Fitting a minibinder to a dehydratase surface

The site poses a mixed chemical problem: it combines strand backbone, which needs hydrogen-bond partners, with greasy side chains and flexible positive charges. It belongs to 3-dehydroquinate dehydratase from Candidatus Vidania fulgoroideae, and the binder is a 73-residue miniprotein. All structures and outcomes here are computed predictions, not assay measurements.

Target: MKKILIINGPNINMLGIREPKKYGKNKLSYINNKIKEKFEKKIKLFFFQSNSEEKIIKKIHKSYKKINYIIINPAGFSYNSYSILDAMLSVDIKYIEVHITNIFSRKDRDRSIFSRNAICIISGMGYMGYISALKFLIKI

Starting binder: MKFSADSSFTVAVRDRATGRLYRLRADADGNQENPTTDPRVLDFFRDVLKLAREAGFKPVKVRVNPDEFELVR

Predicted starting complex, target first:
């Protein structure tokens, strides 16, 4: 059974609380439970959210040789946290990059430092992006 | 679930052999524009389009340009 860690970066804990017309009305805990229920018989899921670059880096390090794939929504760290990116690259775990909104809505620009090494990028599908990422990882 | 008024999305898959990033491309009706011959990627893009339609999400093309990514050696 594949072991998949879902990492959510800064302020993703505010889903369902702020800007519900933009980010949806469902709280992060509800979303995580829906994902867990849907995939619990196929994959082993771990969830982690932090506003702290250090805590995310430590979580990535602890995943070394223990996690098969990471799904990361870097949120505000998407264009400035080379420390998190370096941590991801150091553990050699393939990852999918996910965003709630479409940060790539301008087609002349890549707005994330994580996209270059991601095996899949899903942006702008709300929490269905996590579901799509997990469906992809089941098939490979 | 309802998405925001900005309902565009971007989906891309990296070809493991070449490192090239292939973006989901679809016409106005949501039919794929076959960006690759890899059947696993084509199946995934088909599933994404189906999921988006079921959720009421409009397929609006915003793409990460695959030619801007360097190959990882």
């Amino acid at each position: 059974m594949k072991k998949i860690l879902i990492i959510n970066g800064p302020n993703i804990n505010m889903l369902g609380i702020r800007e519900p017309k933009k980010y949806g009305k469902n709280k992060l805990s509800y979303i995580n439970n829906k994902i867990k229920e849907k995939f619990e018989k196929k994959i082993k899921l771990f969830f982690f959210q932090s506003n702290s670059e250090e805590k995310i880096i430590k979580k990535i390090h602890k995943s070394y040789k223990k996690i098969n794939y990471i799904i990361i929504n870097p949120a505000g760290f998407s264009y400035n946290s080379y420390s998190i990116l370096d941590a991801m690259l150091s553990v050699d775990i393939k990852y999918i990059e996910v965003h709630i909104t479409n940060i790539f809505s301008r087609k002349d620009r890549d707005r994330s430092i994580f996209s270059r090494n991601a095996i899949c990028i899903i942006s702008g599908m709300g929490y269905m992006g996590y579901i799509s990422a997990l469906k992809f990882l089941i098939k490979i | 679930m309802k998405f925001s008024a900005d309902s565009s999305f971007t989906v891309a898959v990296r070809d493991r052999a070449t490192g090239r990033l292939y973006r989901l491309r679809a016409d106005a009706d949501g039919n794929q524009e076959n960006p690759t011959t890899d059947p696993r990627v084509l199946d995934f893009f088909r599933d994404v389009l189906k999921l988006a339609r079921e959720a009421g999400f409009k397929p609006v093309k915003v793409r990460v340009n695959p030619d801007e990514f360097e190959l990882v050696r």

Below, residues numbered above 100 are the target's, and the rest are the binder's. Each mutant is compared with the parent sequence, the best design so far.

Problem: What do Arg14→Glu, Leu21→Val, Phe44→Leu and Val62→Ala do together?

Solution: The mutant is inferior by the score and has no reliable placement. In the parent, strand residue Arg14 hydrogen-bonds to the backbone of Ser115, Arg116 and Ala118, while Leu21 meets Ile121 and Phe44 covers Cys120, Ser132 and Phe136. Glutamate cannot donate arginine's side-chain hydrogen bonds, though any of the edits could be responsible.

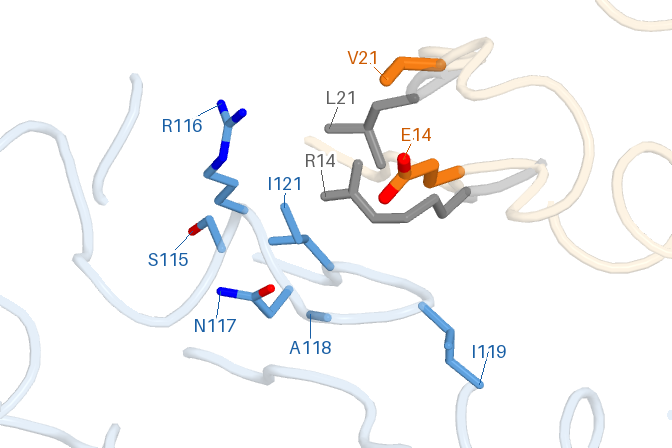
Arg14→Glu and Leu21→Val near Ser115, Arg116, Ala118 and Ile121, with old side chains gray, new ones orange and target residues blue. In every panel, a dashed line is a polar contact in that particular model; the description keeps to bonds found in a majority of the models.

Problem: How does Phe57→Arg fare in a binder loop?

Solution: It is predicted to be tolerated, leaving the parent in place. Phenylalanine only grazes Gly124, whereas arginine hydrogen-bonds to its backbone and rests against Met125. The cost of ordering a flexible side chain may cancel the gain.

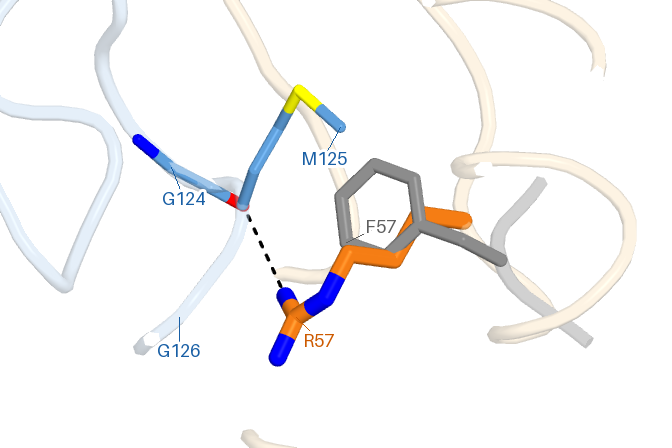
Phe57→Arg beside Gly124, Met125 and Gly126.

Problem: What about the loop edits Phe9→Ile and Val64→Ile?

Solution: The modelled interaction gets weaker, and the binder's position becomes uncertain. Phe9 lies against Gly124 and Met125, while Val64 has no lasting contact. A flat ring may suit the exposed glycine backbone, but the edits are not separated.

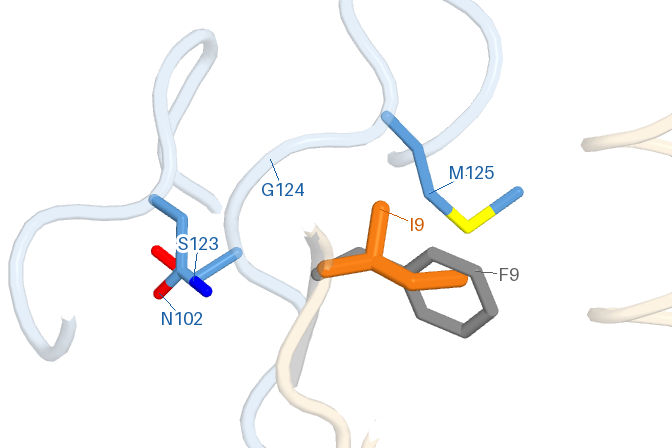
Phe9→Ile near Gly124 and Met125.

Problem: What follows from Ala12→Trp with Phe57→Glu?

Solution: The pair is predicted to be severely damaging, with no dependable complex. Ala12 pairs its backbone with Ile121 and packs against it, so tryptophan may crowd the two strands. The new charge at position 57, near Gly124 in the parent, could also contribute.

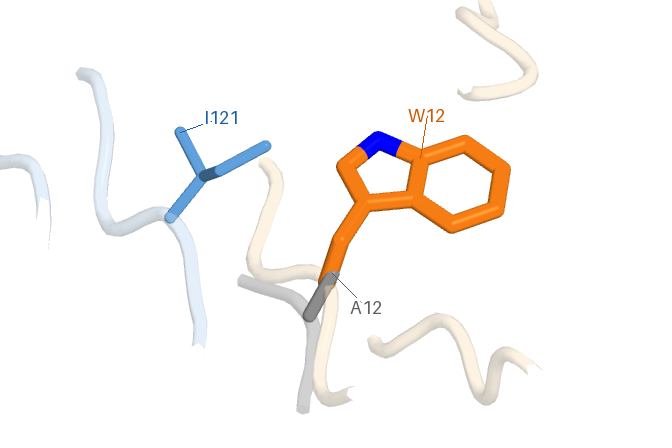
Ala12→Trp next to Ile121.

Problem: How do Arg40→Gln, Ala55→Asn, Leu71→Phe and Val72→Asp combine?

Solution: They are predicted to stabilize the complex, and this mutant becomes the parent sequence. Only Asn55, in the binder's helix, gains a steady contact, with Met128. Losing arginine and adding aspartate might also suit the site's lysines and arginines, but no single edit can take the credit.

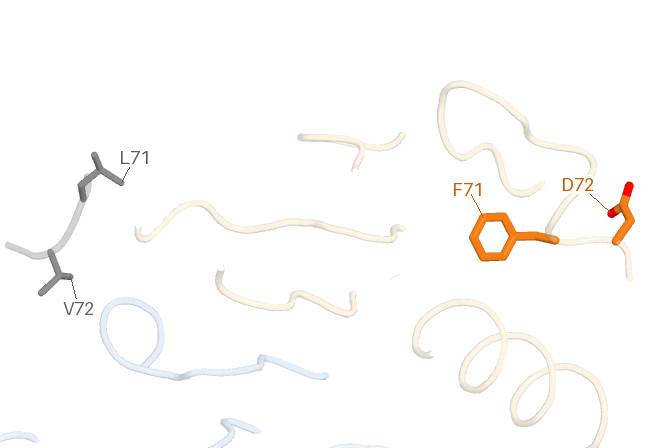
Leu71→Phe and Val72→Asp, with the old binder laid onto the new pose and no target residue close enough to draw.

Problem: What happens with Ser8→Asn and Ala52→His?

Solution: This mutant is expected to be a weaker binder. Ser8's hydrogen bond to Asn102 gives way to glancing contacts, and histidine, like alanine, only brushes Met125. The binder shifts and Gln40 bonds to the Lys139 backbone, apparently without making up the loss.

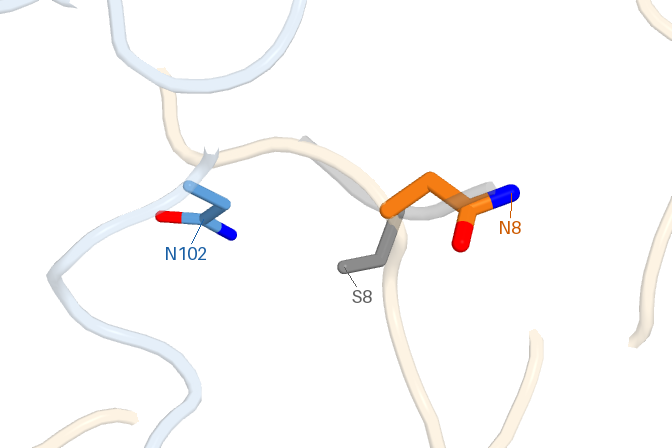
Ser8→Asn beside Asn102.

Problem: What is the effect of Phe3→Tyr, Phe9→Asp, Ala12→Glu and Asp29→Asn?

Solution: They are predicted to destabilize the complex greatly, leaving no trustworthy arrangement. The parent's Phe3 touches Met125 and Met128, Phe9 covers Gly124 and Met125, and Ala12 meets Ile121. Putting two carboxylates against such nonpolar surfaces is a likely cause.

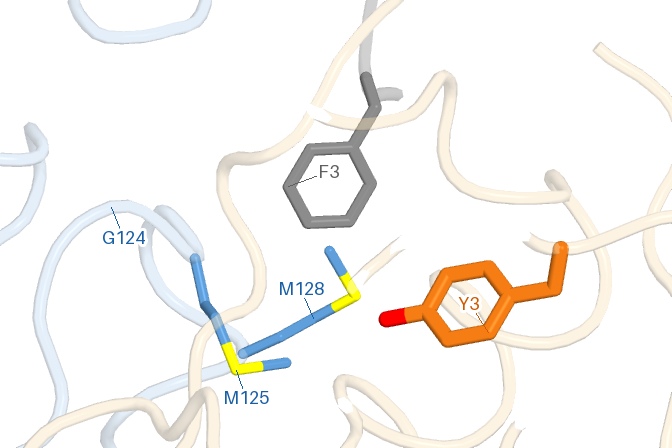
Phe3→Tyr near Gly124, Met125 and Met128, with the mutant laid onto the earlier design's pose.

Problem: How does Phe9→Leu do alongside Arg25→Tyr?

Solution: The mutant is inferior by the score. Leucine keeps the Gly124 and Met125 contacts, and position 25 loses only a faint touch on Arg106. Ser8 even gains a hydrogen bond to Ser105, and Phe44 reaches Ile122, so the contacts do not explain the decline.

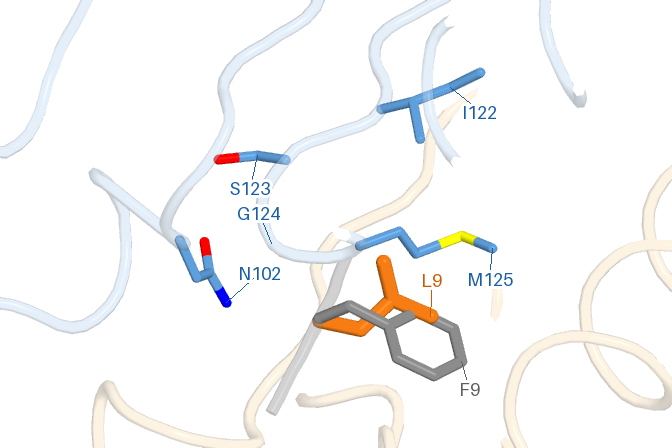
Phe9→Leu near Gly124 and Met125.

Problem: What comes of Arg25→Ile with Phe44→Glu?

Solution: The modelled interaction gets much weaker, with no convincing docking. Arg25 is marginal, but Phe44 reaches from the helix onto Cys120, Ser132 and Phe136. Burying a charge there is probably costly.

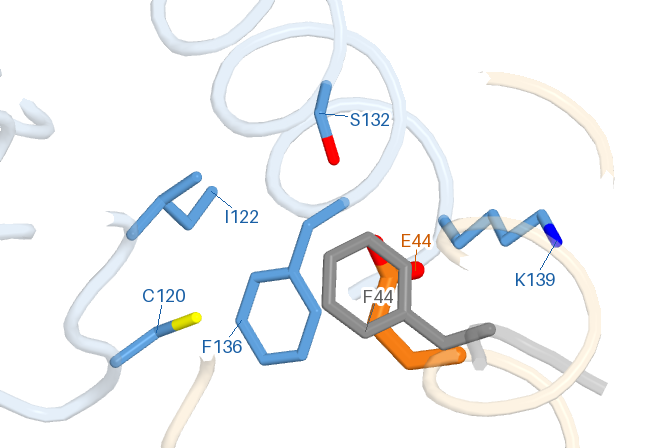
Phe44→Glu among Cys120, Ile122, Ser132 and Phe136.

Problem: What do Met1→Val and Leu51→Phe change?

Solution: The score is essentially unchanged, so the parent stays. Position 1 lets go of Gly126 and Tyr127, while helix residue 51 adds Met125 and Lys135 to its Met128 and Ile131 contacts. The binder shifts, bringing Gln40 onto Phe136, and gains may simply balance losses.

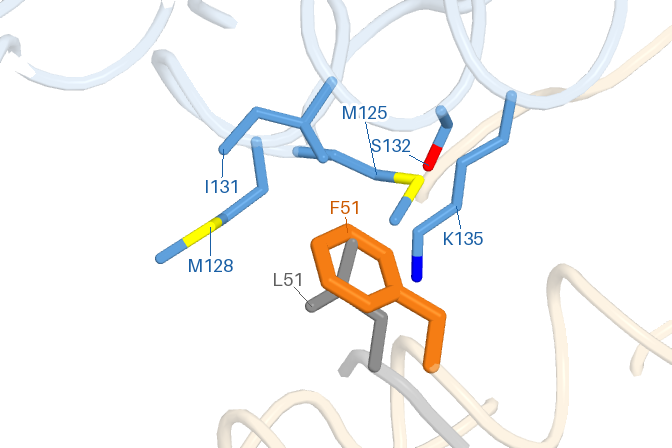
Leu51→Phe near Met125, Met128, Ile131 and Lys135.

Problem: How does Glu33→Asn fare with Phe44→Leu?

Solution: The combination is predicted to be damaging. Position 33 has no steady contact in either form. Leu44 keeps Phe136 but loses Cys120 and Ser132, suggesting that it underfills the space.

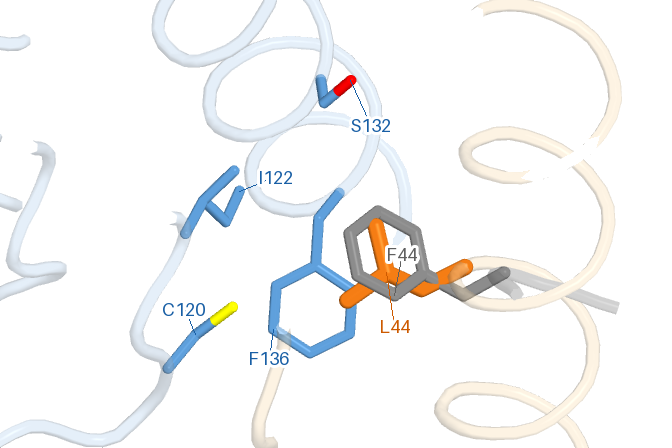
Phe44→Leu near Cys120, Ser132 and Phe136.

Problem: What results from Phe3→Trp, Phe9→Ser, Val11→Ala and Leu51→Ile?

Solution: The mutant is expected to be a far weaker binder, and its placement is unresolved. All four positions make nonpolar contacts in the parent, including Val11 with Ile122 and Leu51 with Met128 and Ile131. Shrinking two and reshaping two probably spoils the fit.

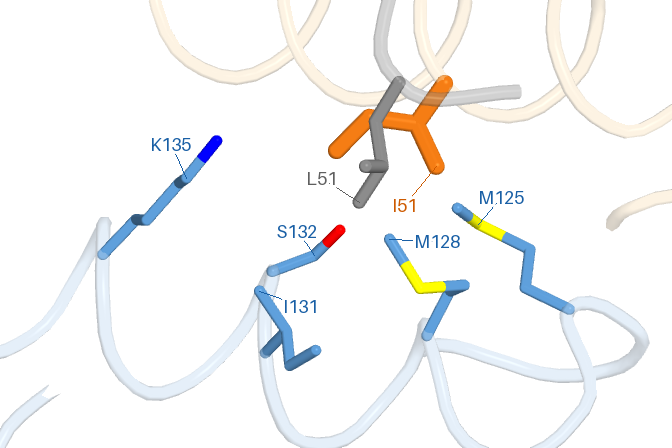
Leu51→Ile near Met125, Met128 and Ile131.

Problem: What about Ala12→Val with Asn55→Ser?

Solution: These edits are predicted to destabilize the complex. Valine preserves the backbone pairing and packing with Ile121, but the shorter serine scarcely reaches Met128. That loss is the visible difference, though valine's bulk may also matter.

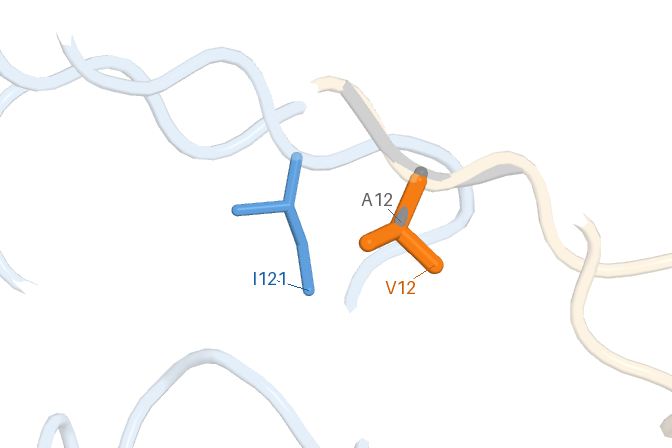
Ala12→Val next to Ile121.

Problem: How do Val13→Ala and Lys58→Asp fare?

Solution: The modelled interaction gets stronger, making this the new parent sequence. Strand residue 13 gives up Phe136 and only skims Ile119 and Cys120, while position 58 remains without steady contact. The binder shifts: Gln40 meets Phe136, Leu51 meets Ser132, and Phe44 trades Ser132 for Ile122. Alanine may let the helix settle, or the charge reversal may help.

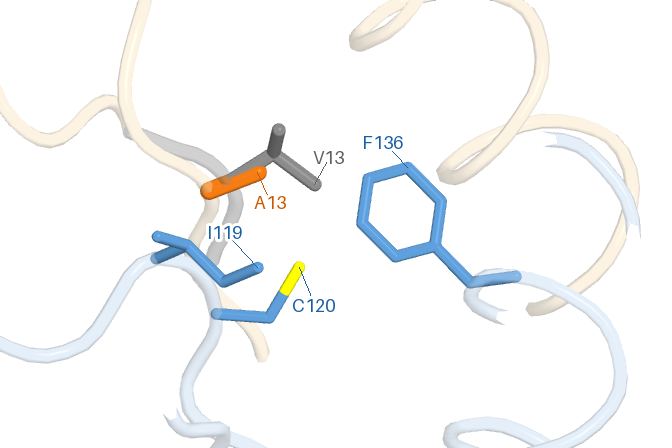
Val13→Ala near Ile119, Cys120 and Phe136.

Problem: What do Phe3→Leu, Phe9→Val, Asp43→Ala and Phe69→Gly do?

Solution: The set is predicted to be tolerated, and the parent is kept. Position 3 loses Met125, position 9 loses Gly124, Asp43's salt bridge to Lys139 disappears, and position 69 leaves Phe104 and Ile121. New packing of Leu51 and Ala52 on Met125 may compensate. A ring at position 9 is evidently not always needed.

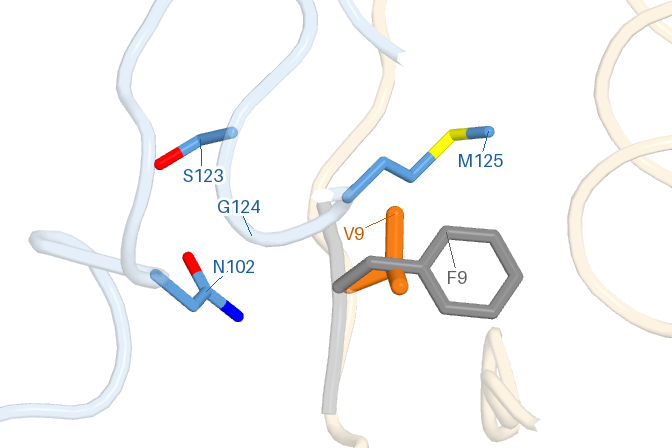
Phe9→Val near Gly124 and Met125.

Problem: What does Ser4→Pro do in the N-terminal loop?

Solution: It is predicted to be advantageous and joins the parent sequence. Neither residue holds a target contact. Elsewhere Phe69 gains Arg111, while packing is lost between Ala12 and Ile121, Leu51 and Ser132, and Phe57 and Met125. Contacts hardly explain the gain; proline may stiffen the loop.

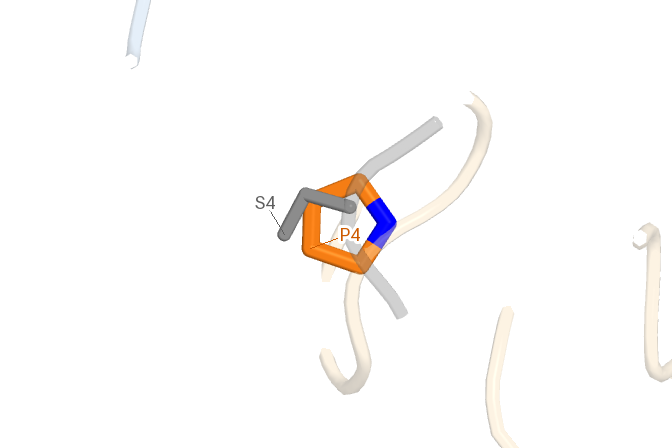
Ser4→Pro, with no target residue close enough to draw.

Problem: What does Phe44→Leu do by itself?

Solution: The mutant is expected to be a weaker binder. Leucine retains Ser132 and Phe136 but misses Cys120 and Ile122. Ala13, Arg16 and Gln40 pick up contacts, while Leu51 and Phe69 each lose one. This isolated edit suggests that the ring's reach matters, consistent with the other substitutions here.

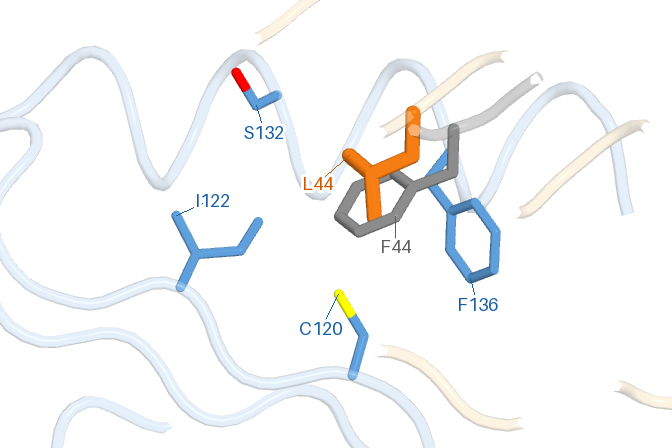
Phe44→Leu among Cys120, Ile122, Ser132 and Phe136.

The best design carries Ser4→Pro, Val13→Ala, Arg40→Gln, Ala55→Asn, Lys58→Asp, Leu71→Phe and Val72→Asp. It is far superior to the start by the score, and its interface is confidently predicted.

Final binder: MKFPADSSFTVAARDRATGRLYRLRADADGNQENPTTDPQVLDFFRDVLKLARENGFDPVKVRVNPDEFEFDR

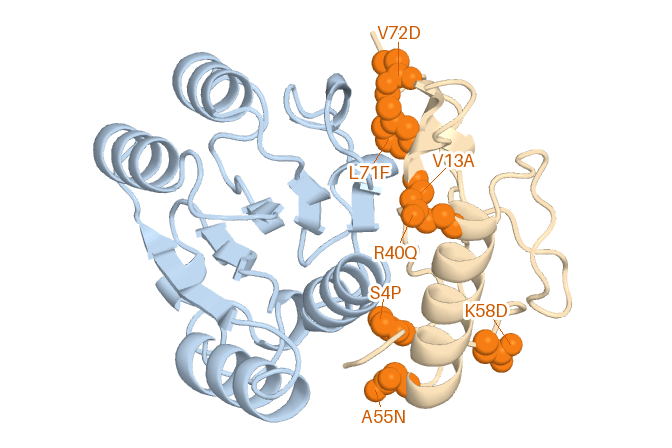
The whole final complex, with the target pale blue, the binder pale orange and side chains that differ from the start as orange spheres.

The predictions favor a binder that pairs strand residues 10, 12 and 14 with Ser123, Ile121 and Ile119. Ser8 and Thr10 offer small hydroxyl groups to Asn102, Ala12 stays small, and Arg14 donates hydrogen bonds to the target backbone.

Around that strand, they favor nonpolar cover: Phe44 over Cys120, Ile122 and Phe136, Val11 on Ile122, and hydrophobic residues at 3, 9, 48 and 51 around Met125 and Met128. In the final model, Asn55 also meets Met128, Phe69 and Phe71 cover Phe104, and Asp43 and Asp47 pair with Lys139. Proline helps at position 4.

The clearest thing to avoid is replacing Phe44 with leucine. Combined edits also argue, less directly, against acids at 9, 12, 14 or 44 and against bulk at 12.